The binder covers a largely helical surface of an Hpt domain-containing protein from Runella: a hydrophobic patch, rich in methionine, bordered by charged and polar side chains. The binder reaches it mainly through its second and third helices and the loop before the second.

Target: MIDYNRLQQIYGDDKSYIAEMFETFLQDALPDFGLIPDFIVRQDWGSLAQLIHKVKPSLGMVGLSDLEEQLNEIEMRAKTNPNASQIEALWQSAQGDLEKAVIILRDTMTKF

Starting binder: MRRRRRRRAEDEEAERAAREFIEEYAPEMSEFAYILLEKMIERLRRGGPSARKQLEIVLEYFYERFRQ

Here is the predicted structure of the unmutated complex.
Amino acid sequence: MIDYNRLQQIYGDDKSYIAEMFETFLQDALPDFGLIPDFIVRQDWGSLAQLIHKVKPSLGMVGLSDLEEQLNEIEMRAKTNPNASQIEALWQSAQGDLEKAVIILRDTMTKF
Amino acid sequence: MRRRRRRRAEDEEAERAAREFIEEYAPEMSEFAYILLEKMIERLRRGGPSARKQLEIVLEYFYERFRQ
Repeated sequence: MIDYNRLQQIYGDDKSYIAEMFETFLQDALPDFGLIPDFIVRQDWGSLAQLIHKVKPSLGMVGLSDLEEQLNEIEMRAKTNPNASQIEALWQSAQGDLEKAVIILRDTMTKF
Repeated sequence: MRRRRRRRAEDEEAERAAREFIEEYAPEMSEFAYILLEKMIERLRRGGPSARKQLEIVLEYFYERFRQ
């Protein structure tokens, strides 16, 4: 679900600016999330945490605040006391929500 | 005149803060974060009515996330 209050704070009512940033997210940020499964399979928790640290704020900047929090939990677990089953479960949930969010972002752009 | 100079000085300080952030956190920043900050700097240079406040909000947000 899109956090419109955050979008208004960052972009105001500038719908073309928001659409531009949605497109930038889909083109330049979303592919990096595709690297996450491999780091989990390899149990490379350091690389997982570094990747999430790098890309997580992009979720907030397009109004995906709940997803940002979900990724933050994965990052923190990878840094402190990683458990492969717990991280895999959190990622499967976040991945499903991300797929839904991509659809919502594209649908929202058509209404601009 | 003095009000216009104060606003310009505040805008320049906000741009300087954004550039300092980019320099300090470049290895940790995604391409998305860099693109957003560059676009916000450009909007600030064009004199958008809320551009400085919007940039300050994003910088505070990024500092909270990247400093961890």

Every structure and outcome here is a model's prediction about the interface, not a laboratory measurement.

Binder Q54 rests against target I10, while F66 lies on target H53 and P57. Would Q54W with F66T disrupt binding? Yes, the prediction is far worse than for the starting design. W54 extends to target Y11 and Y17, but T66 only grazes H53. Crowding by tryptophan or loss of the phenyl ring could be responsible.

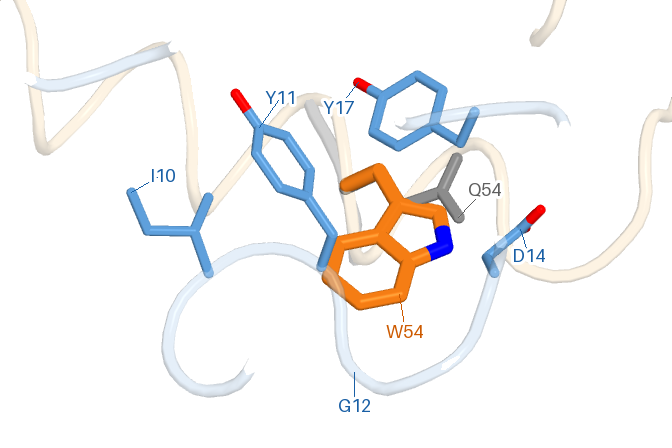
Q54W beside target I10, Y11 and Y17, with the old binder laid onto the new pose, the old side chain gray, the new orange and the target's residues blue. Dashes in these pictures mark polar contacts in a single prediction; only those that persist from model to model count as bonds in the text.

Binder F32, in helix 2, nestles among target M21, T24, F25, A29, S58, M61 and V62; M40 skims target I10 and Y17. Do F32L and M40L reduce affinity? Yes, they are predicted to reduce it sharply. L40 settles against Y17, but L32 no longer reaches M21, M61 or V62, suggesting that leucine underfills the pocket.

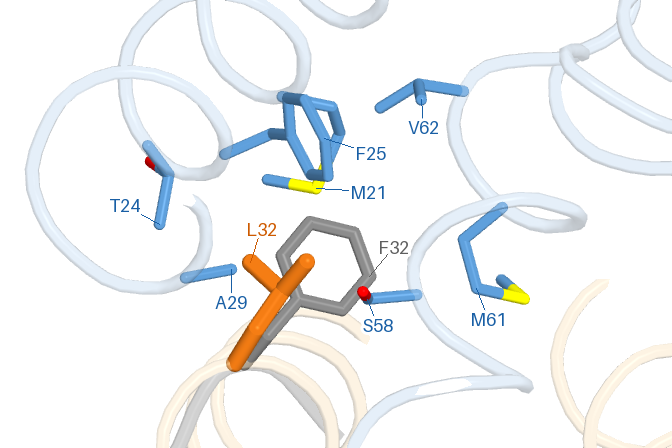
F32L among target M21, F25, M61 and V62.

Binder R65, in helix 3, forms a salt bridge with target E68, while loop residues M29 and Q68 hardly meet the target. Suppose someone swapped in M29A, R65M and Q68L: would that be an upgrade? No, a predicted downgrade. M65 lies against target K56 and P57 but cannot pair with E68, a plausible cost.

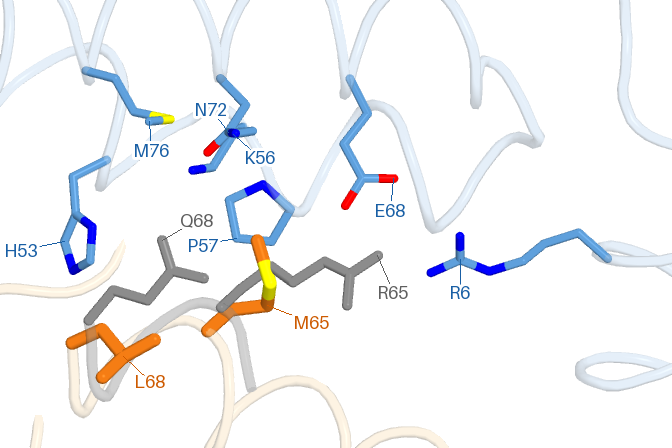
R65M and Q68L near target H53, K56, P57 and E68.

Binder F32 fills its pocket, K39 pairs with target E20, and F66 covers target H53 and P57. What do F32L, K39Y and F66Q do to affinity? They lower it greatly in the prediction. Y39 and Q66 hydrogen-bond to target D14 and H53 respectively, which apparently cannot offset the lost salt bridge and reduced hydrophobic contact.

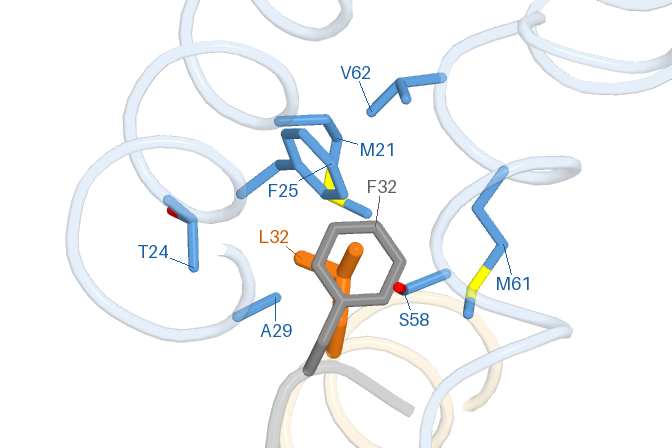
F32L beside target M21, T24, F25 and M61.

Binder E28 hydrogen-bonds to target H53, Q68 brushes it, and F32 occupies the pocket. Would E28Y, F32L and Q68H disrupt binding? Yes, modelled binding suffers badly. Y28 gives up the hydrogen bond, and L32 again misses target M21, M61 and V62. Leucine is a recurring suspect, though never tested alone.

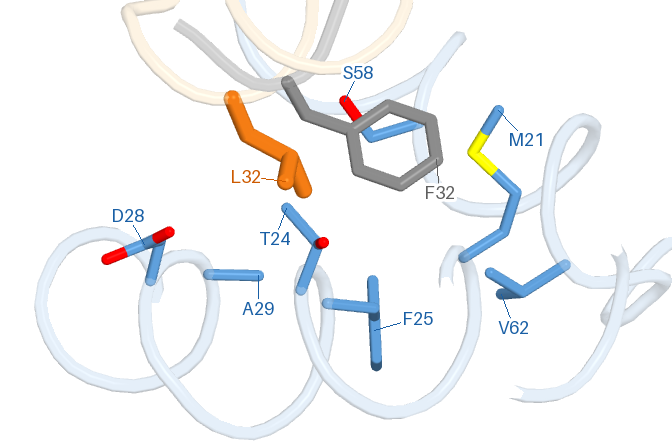
F32L near target T24, F25, A29 and S58.

In binder helix 3, V58 touches target I10 and M61, Y61 hydrogen-bonds to target E68, and F66 covers target H53 and P57. Do V58D, Y61F and F66E reduce affinity? Yes, the computed drop is large. F61 lacks the bonding hydroxyl, E66 scarcely reaches H53, and D58 puts a charge against target M61, probably a poor match.

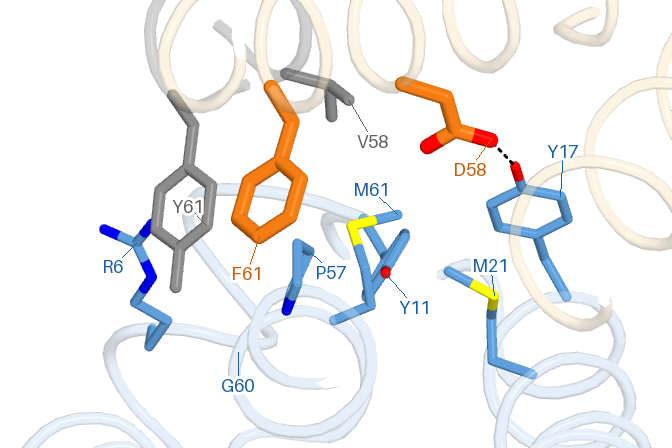
Y61F and V58D near target P57, G60 and M61.

Besides its bond to target E68, binder Y61 contacts target R6, P57 and M61; M40 sits at the fringe. Would swapping in M40A and Y61H be an upgrade? Yes, a predicted upgrade, and both mutations carry forward in the best design so far. H61 hydrogen-bonds to R6 and the P57 backbone while resting on target G60 and M61. Its compact polar ring may suit this rim, although A40, which just skims target Y17, could contribute.

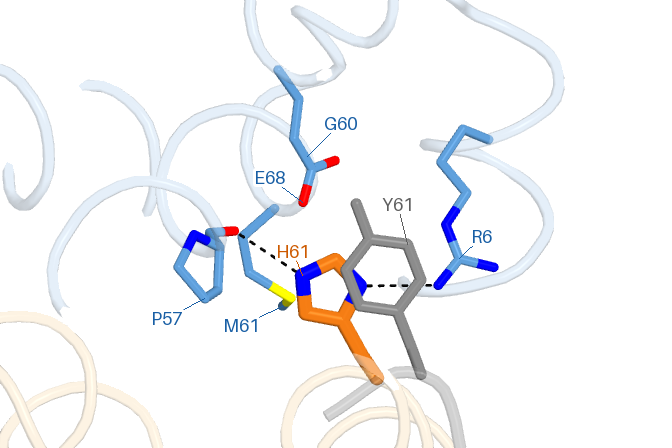
Y61H among target R6, P57, G60 and M61.

Binder S30 leans on target K54, and H61 bonds to target R6 and P57. What do S30D and H61Y do to affinity? They lower the predicted affinity. D30 touches K54 and V55, while Y61 regains target E68 but loses histidine's hydrogen bonds. That supports histidine here, though the aspartate may share the blame.

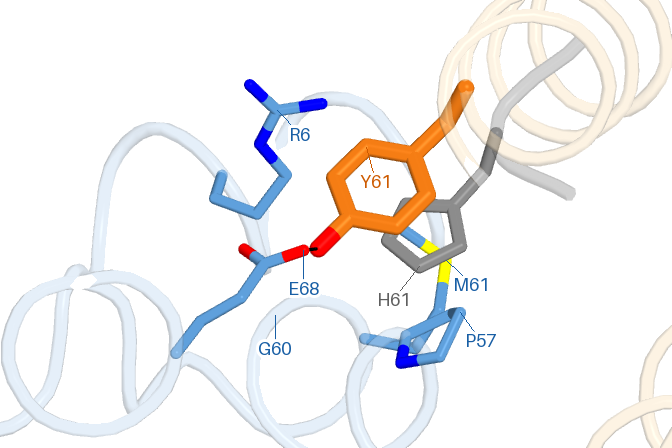
H61Y beside target R6, P57 and E68.

Binder S30 touches target K54, I57 meets target I10, and F62 lies over target P57 and M61. Would S30A, I57M and F62K disrupt binding? Yes, severely in the model, which finds no reliable placement for the binder. New contacts cannot be read, but lysine seems ill suited to the hydrophobic surface under binder position 62.

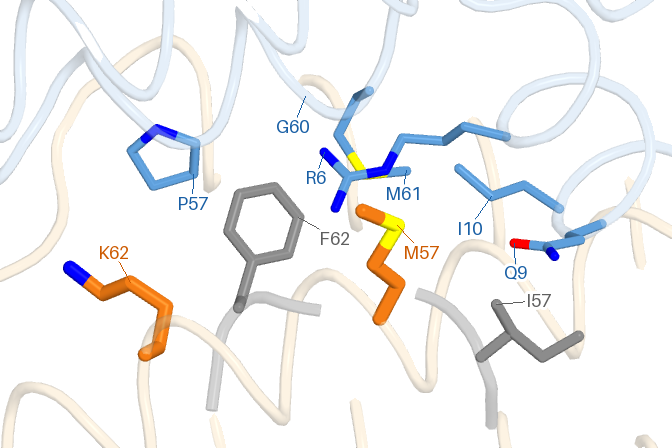
I57M and F62K with target I10, P57 and M61.

Binder R65 pairs with target E68, while F66 now only brushes target H53 and P57. Do R65H and F66V reduce affinity? Yes, predicted affinity falls steeply. H65 makes a hydrogen bond to E68 in place of the salt bridge, and binder H61 loses its bond to target R6. Arginine's charge and reach may matter, as may the ring at 66.

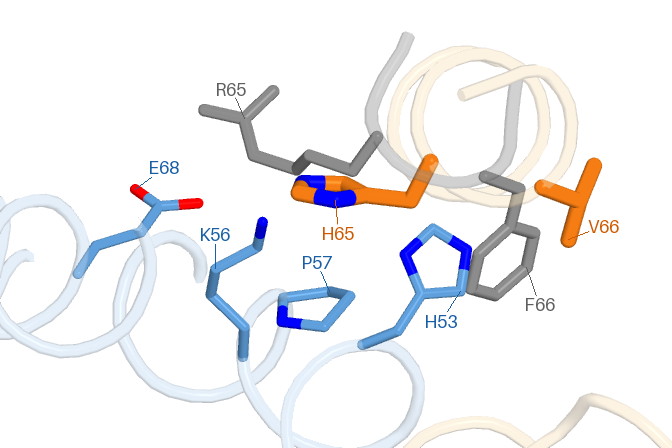
R65H and F66V near target H53, P57 and E68.

In the binder's loop, M29 grazes target K54 and S30 rests on it; F62 covers target P57 and M61. Suppose someone introduced M29L, S30N and F62Y: is that an upgrade? Yes, predicted binding improves, and all three join the best design so far. N30 hydrogen-bonds to target S58, Y62 keeps the aromatic contacts, and L29 stays peripheral. Binder E31 also meets target D28, and F32 gains M21 and V62 in this comparison, so the loop may seat helix 2 better.

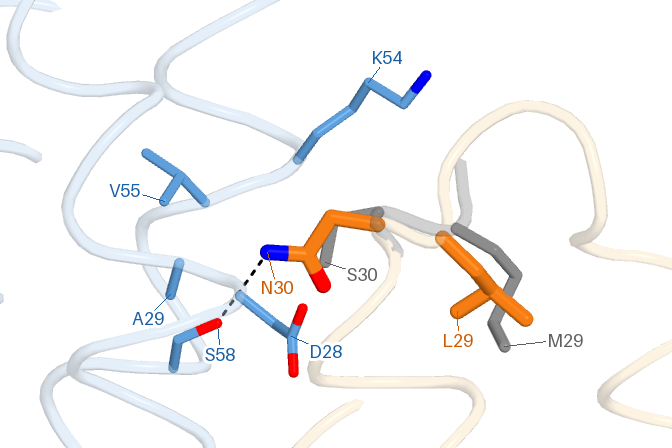
S30N and M29L near target D28, K54 and S58.

Binder I57 touches target I10, and F66 rests on target H53 and P57. What do I57V and F66L do to affinity? They leave the prediction about unchanged, and are not kept. V57 still reaches I10 and L66 still meets H53, so somewhat smaller hydrophobic residues seem adequate, even with binder N30's bond to target S58 gone.

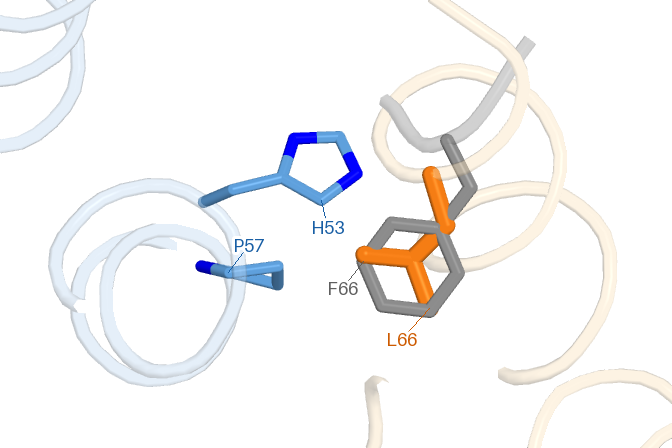
F66L beside target H53 and P57.

Binder A9, in helix 1, has no lasting target contact, unlike I57 on target I10 and F66 on target H53 and P57. Would A9Y, I57V and F66L disrupt binding? No, modelled binding looks undisturbed, and the best design so far stays. V57 and L66 behave as before, while Y9 is presumably too remote to matter.

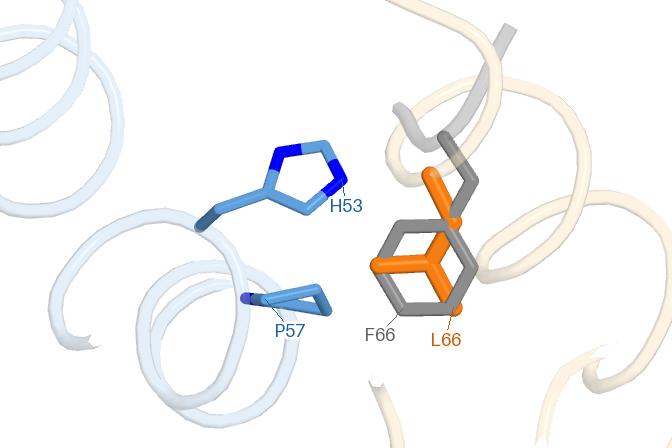
F66L with target H53 and P57.

Binder F32 sits in the pocket, K39 pairs with target E20, and R65 with target E68. Do F32Y, K39A and R65E reduce affinity? Yes, heavily, by the prediction. Y32 keeps most pocket contacts but loses target V62, and A39 forfeits its salt bridge. E65 pairs with target K56 yet sits close to E68, where repulsion is likely.

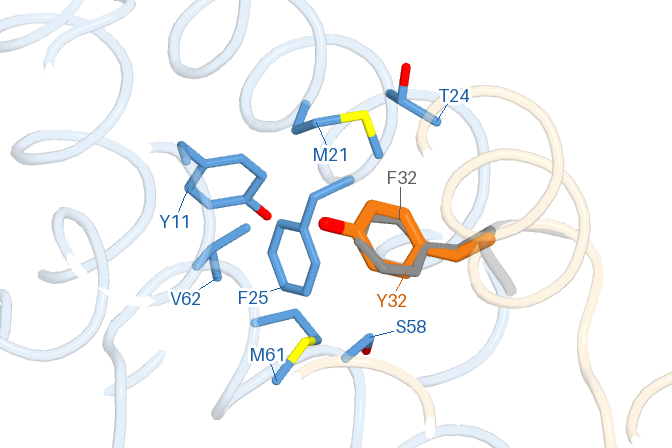
F32Y among target M21, F25, M61 and V62.

Binder F32 spans the pocket, and H61 bonds to target R6 and the P57 backbone. Would a swap to F32S and H61E be an upgrade? No, a large predicted downgrade. S32 hydrogen-bonds to target S58 and E61 forms a salt bridge with R6, but these gains probably cannot repay a nearly empty pocket.

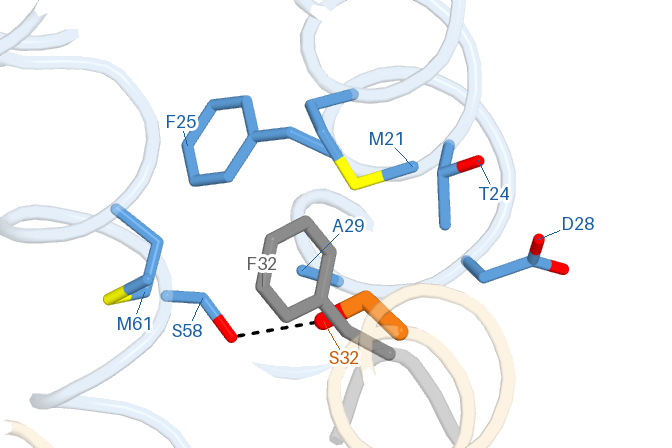
F32S near target F25, A29 and S58.

Binder P27 bonds through its backbone to target K54, R43 pairs with target D14 beside Y17, and Y62 covers target P57 and M61. What do P27W, R43S and Y62Q do to affinity? They lower it drastically in the model, leaving no trustworthy bound arrangement. An altered end of helix 1, a missing charge or a missing ring could each contribute.

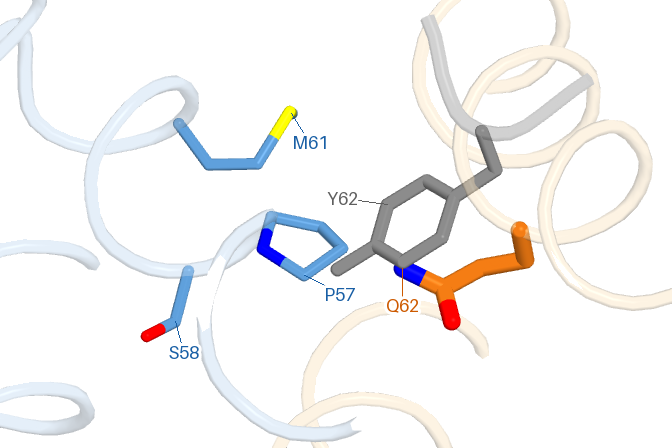
Y62Q with target P57, S58 and M61.

Binder F21 and A51 make no consistent target contact, while F66 touches target H53 and P57. Would F21L, A51E and F66L disrupt binding? No, predicted binding is about the same, and the mutant is set aside. L21 and E51 remain off the interface, and L66 merely brushes H53, suggesting that close contact there is dispensable.

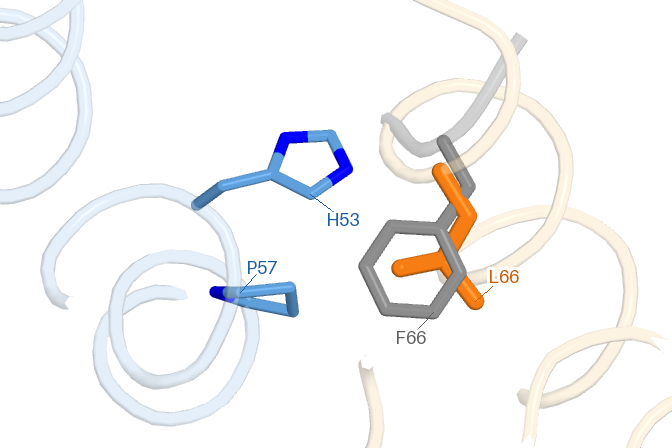
F66L near target H53 and P57.

Binder L29 skims target K54, N30 bonds to target S58, and R43 pairs with target D14. Do L29I, N30M and R43L reduce affinity? Yes, the prediction is far worse, with no dependable docking. Neither methionine nor leucine can supply the polar interaction it replaces, a possible cause that the contacts cannot confirm.

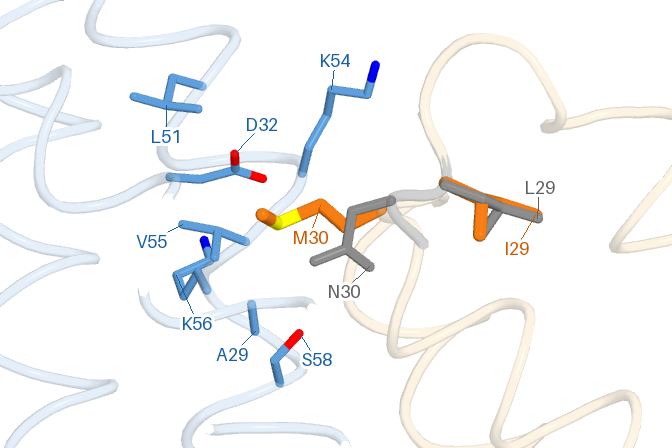
N30M and L29I near target K54, V55 and S58, with the mutant laid onto the earlier design's pose.

Binder N30 hydrogen-bonds to target S58, next to F32 in its pocket. Suppose someone swapped in N30H and F32Y: would that be an upgrade? No, a steep predicted downgrade. H30 bonds to target D32 instead, and binder Y32 bonds to the target M21 backbone but loses V62. The hydroxyl may fit this pocket poorly, or histidine may shift the loop, as binder P27 also loses its bond to target K54.

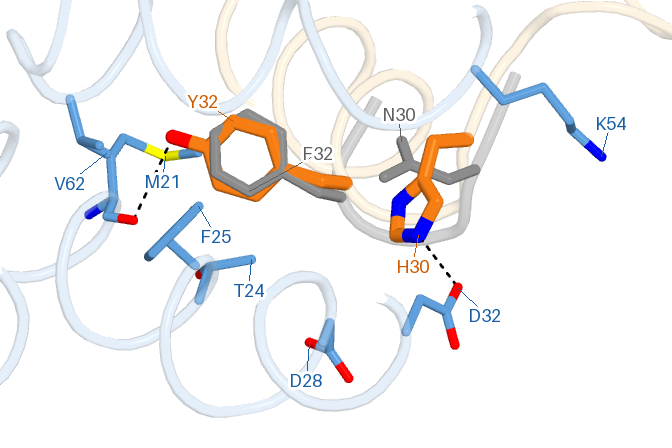
F32Y and N30H near target M21, F25, D32 and V62.

The best design overall carries M29L, S30N, M40A, Y61H and F62Y. Its modelled interface is confident, and it is predicted to bind better than the start.

Final binder: MRRRRRRRAEDEEAERAAREFIEEYAPELNEFAYILLEKAIERLRRGGPSARKQLEIVLEHYYERFRQ

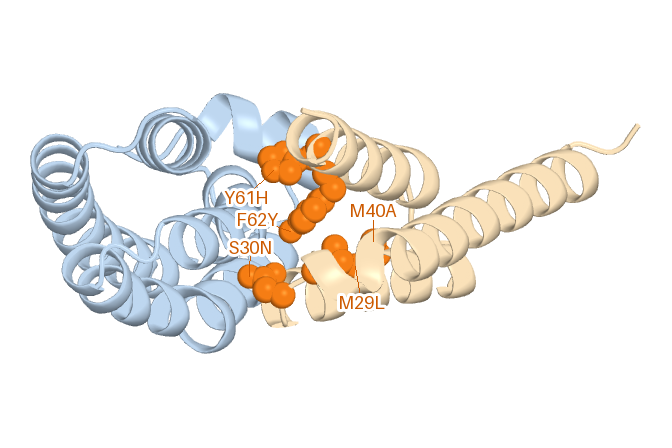
The final complex, with the target pale blue, the binder pale orange and side chains that differ from the start as orange spheres.

What does this target want? The predictions favor phenylalanine at binder position 32, filling the pocket around target M21, F25, M61 and V62, and an aromatic ring at 62 over target P57 and M61. Around that core they favor polar partners: binder N30 for target S58, H61 for R6 and the P57 backbone, and K39, R43 and R65 for target E20, D14 and E68 respectively. Binder position 57 accepts isoleucine or valine, and 66 phenylalanine or leucine. Because mutations came in groups, individual credit remains uncertain, but the predictions argue against shrinking or hydroxylating F32, placing charges on the hydrophobic patch, and removing those salt bridges.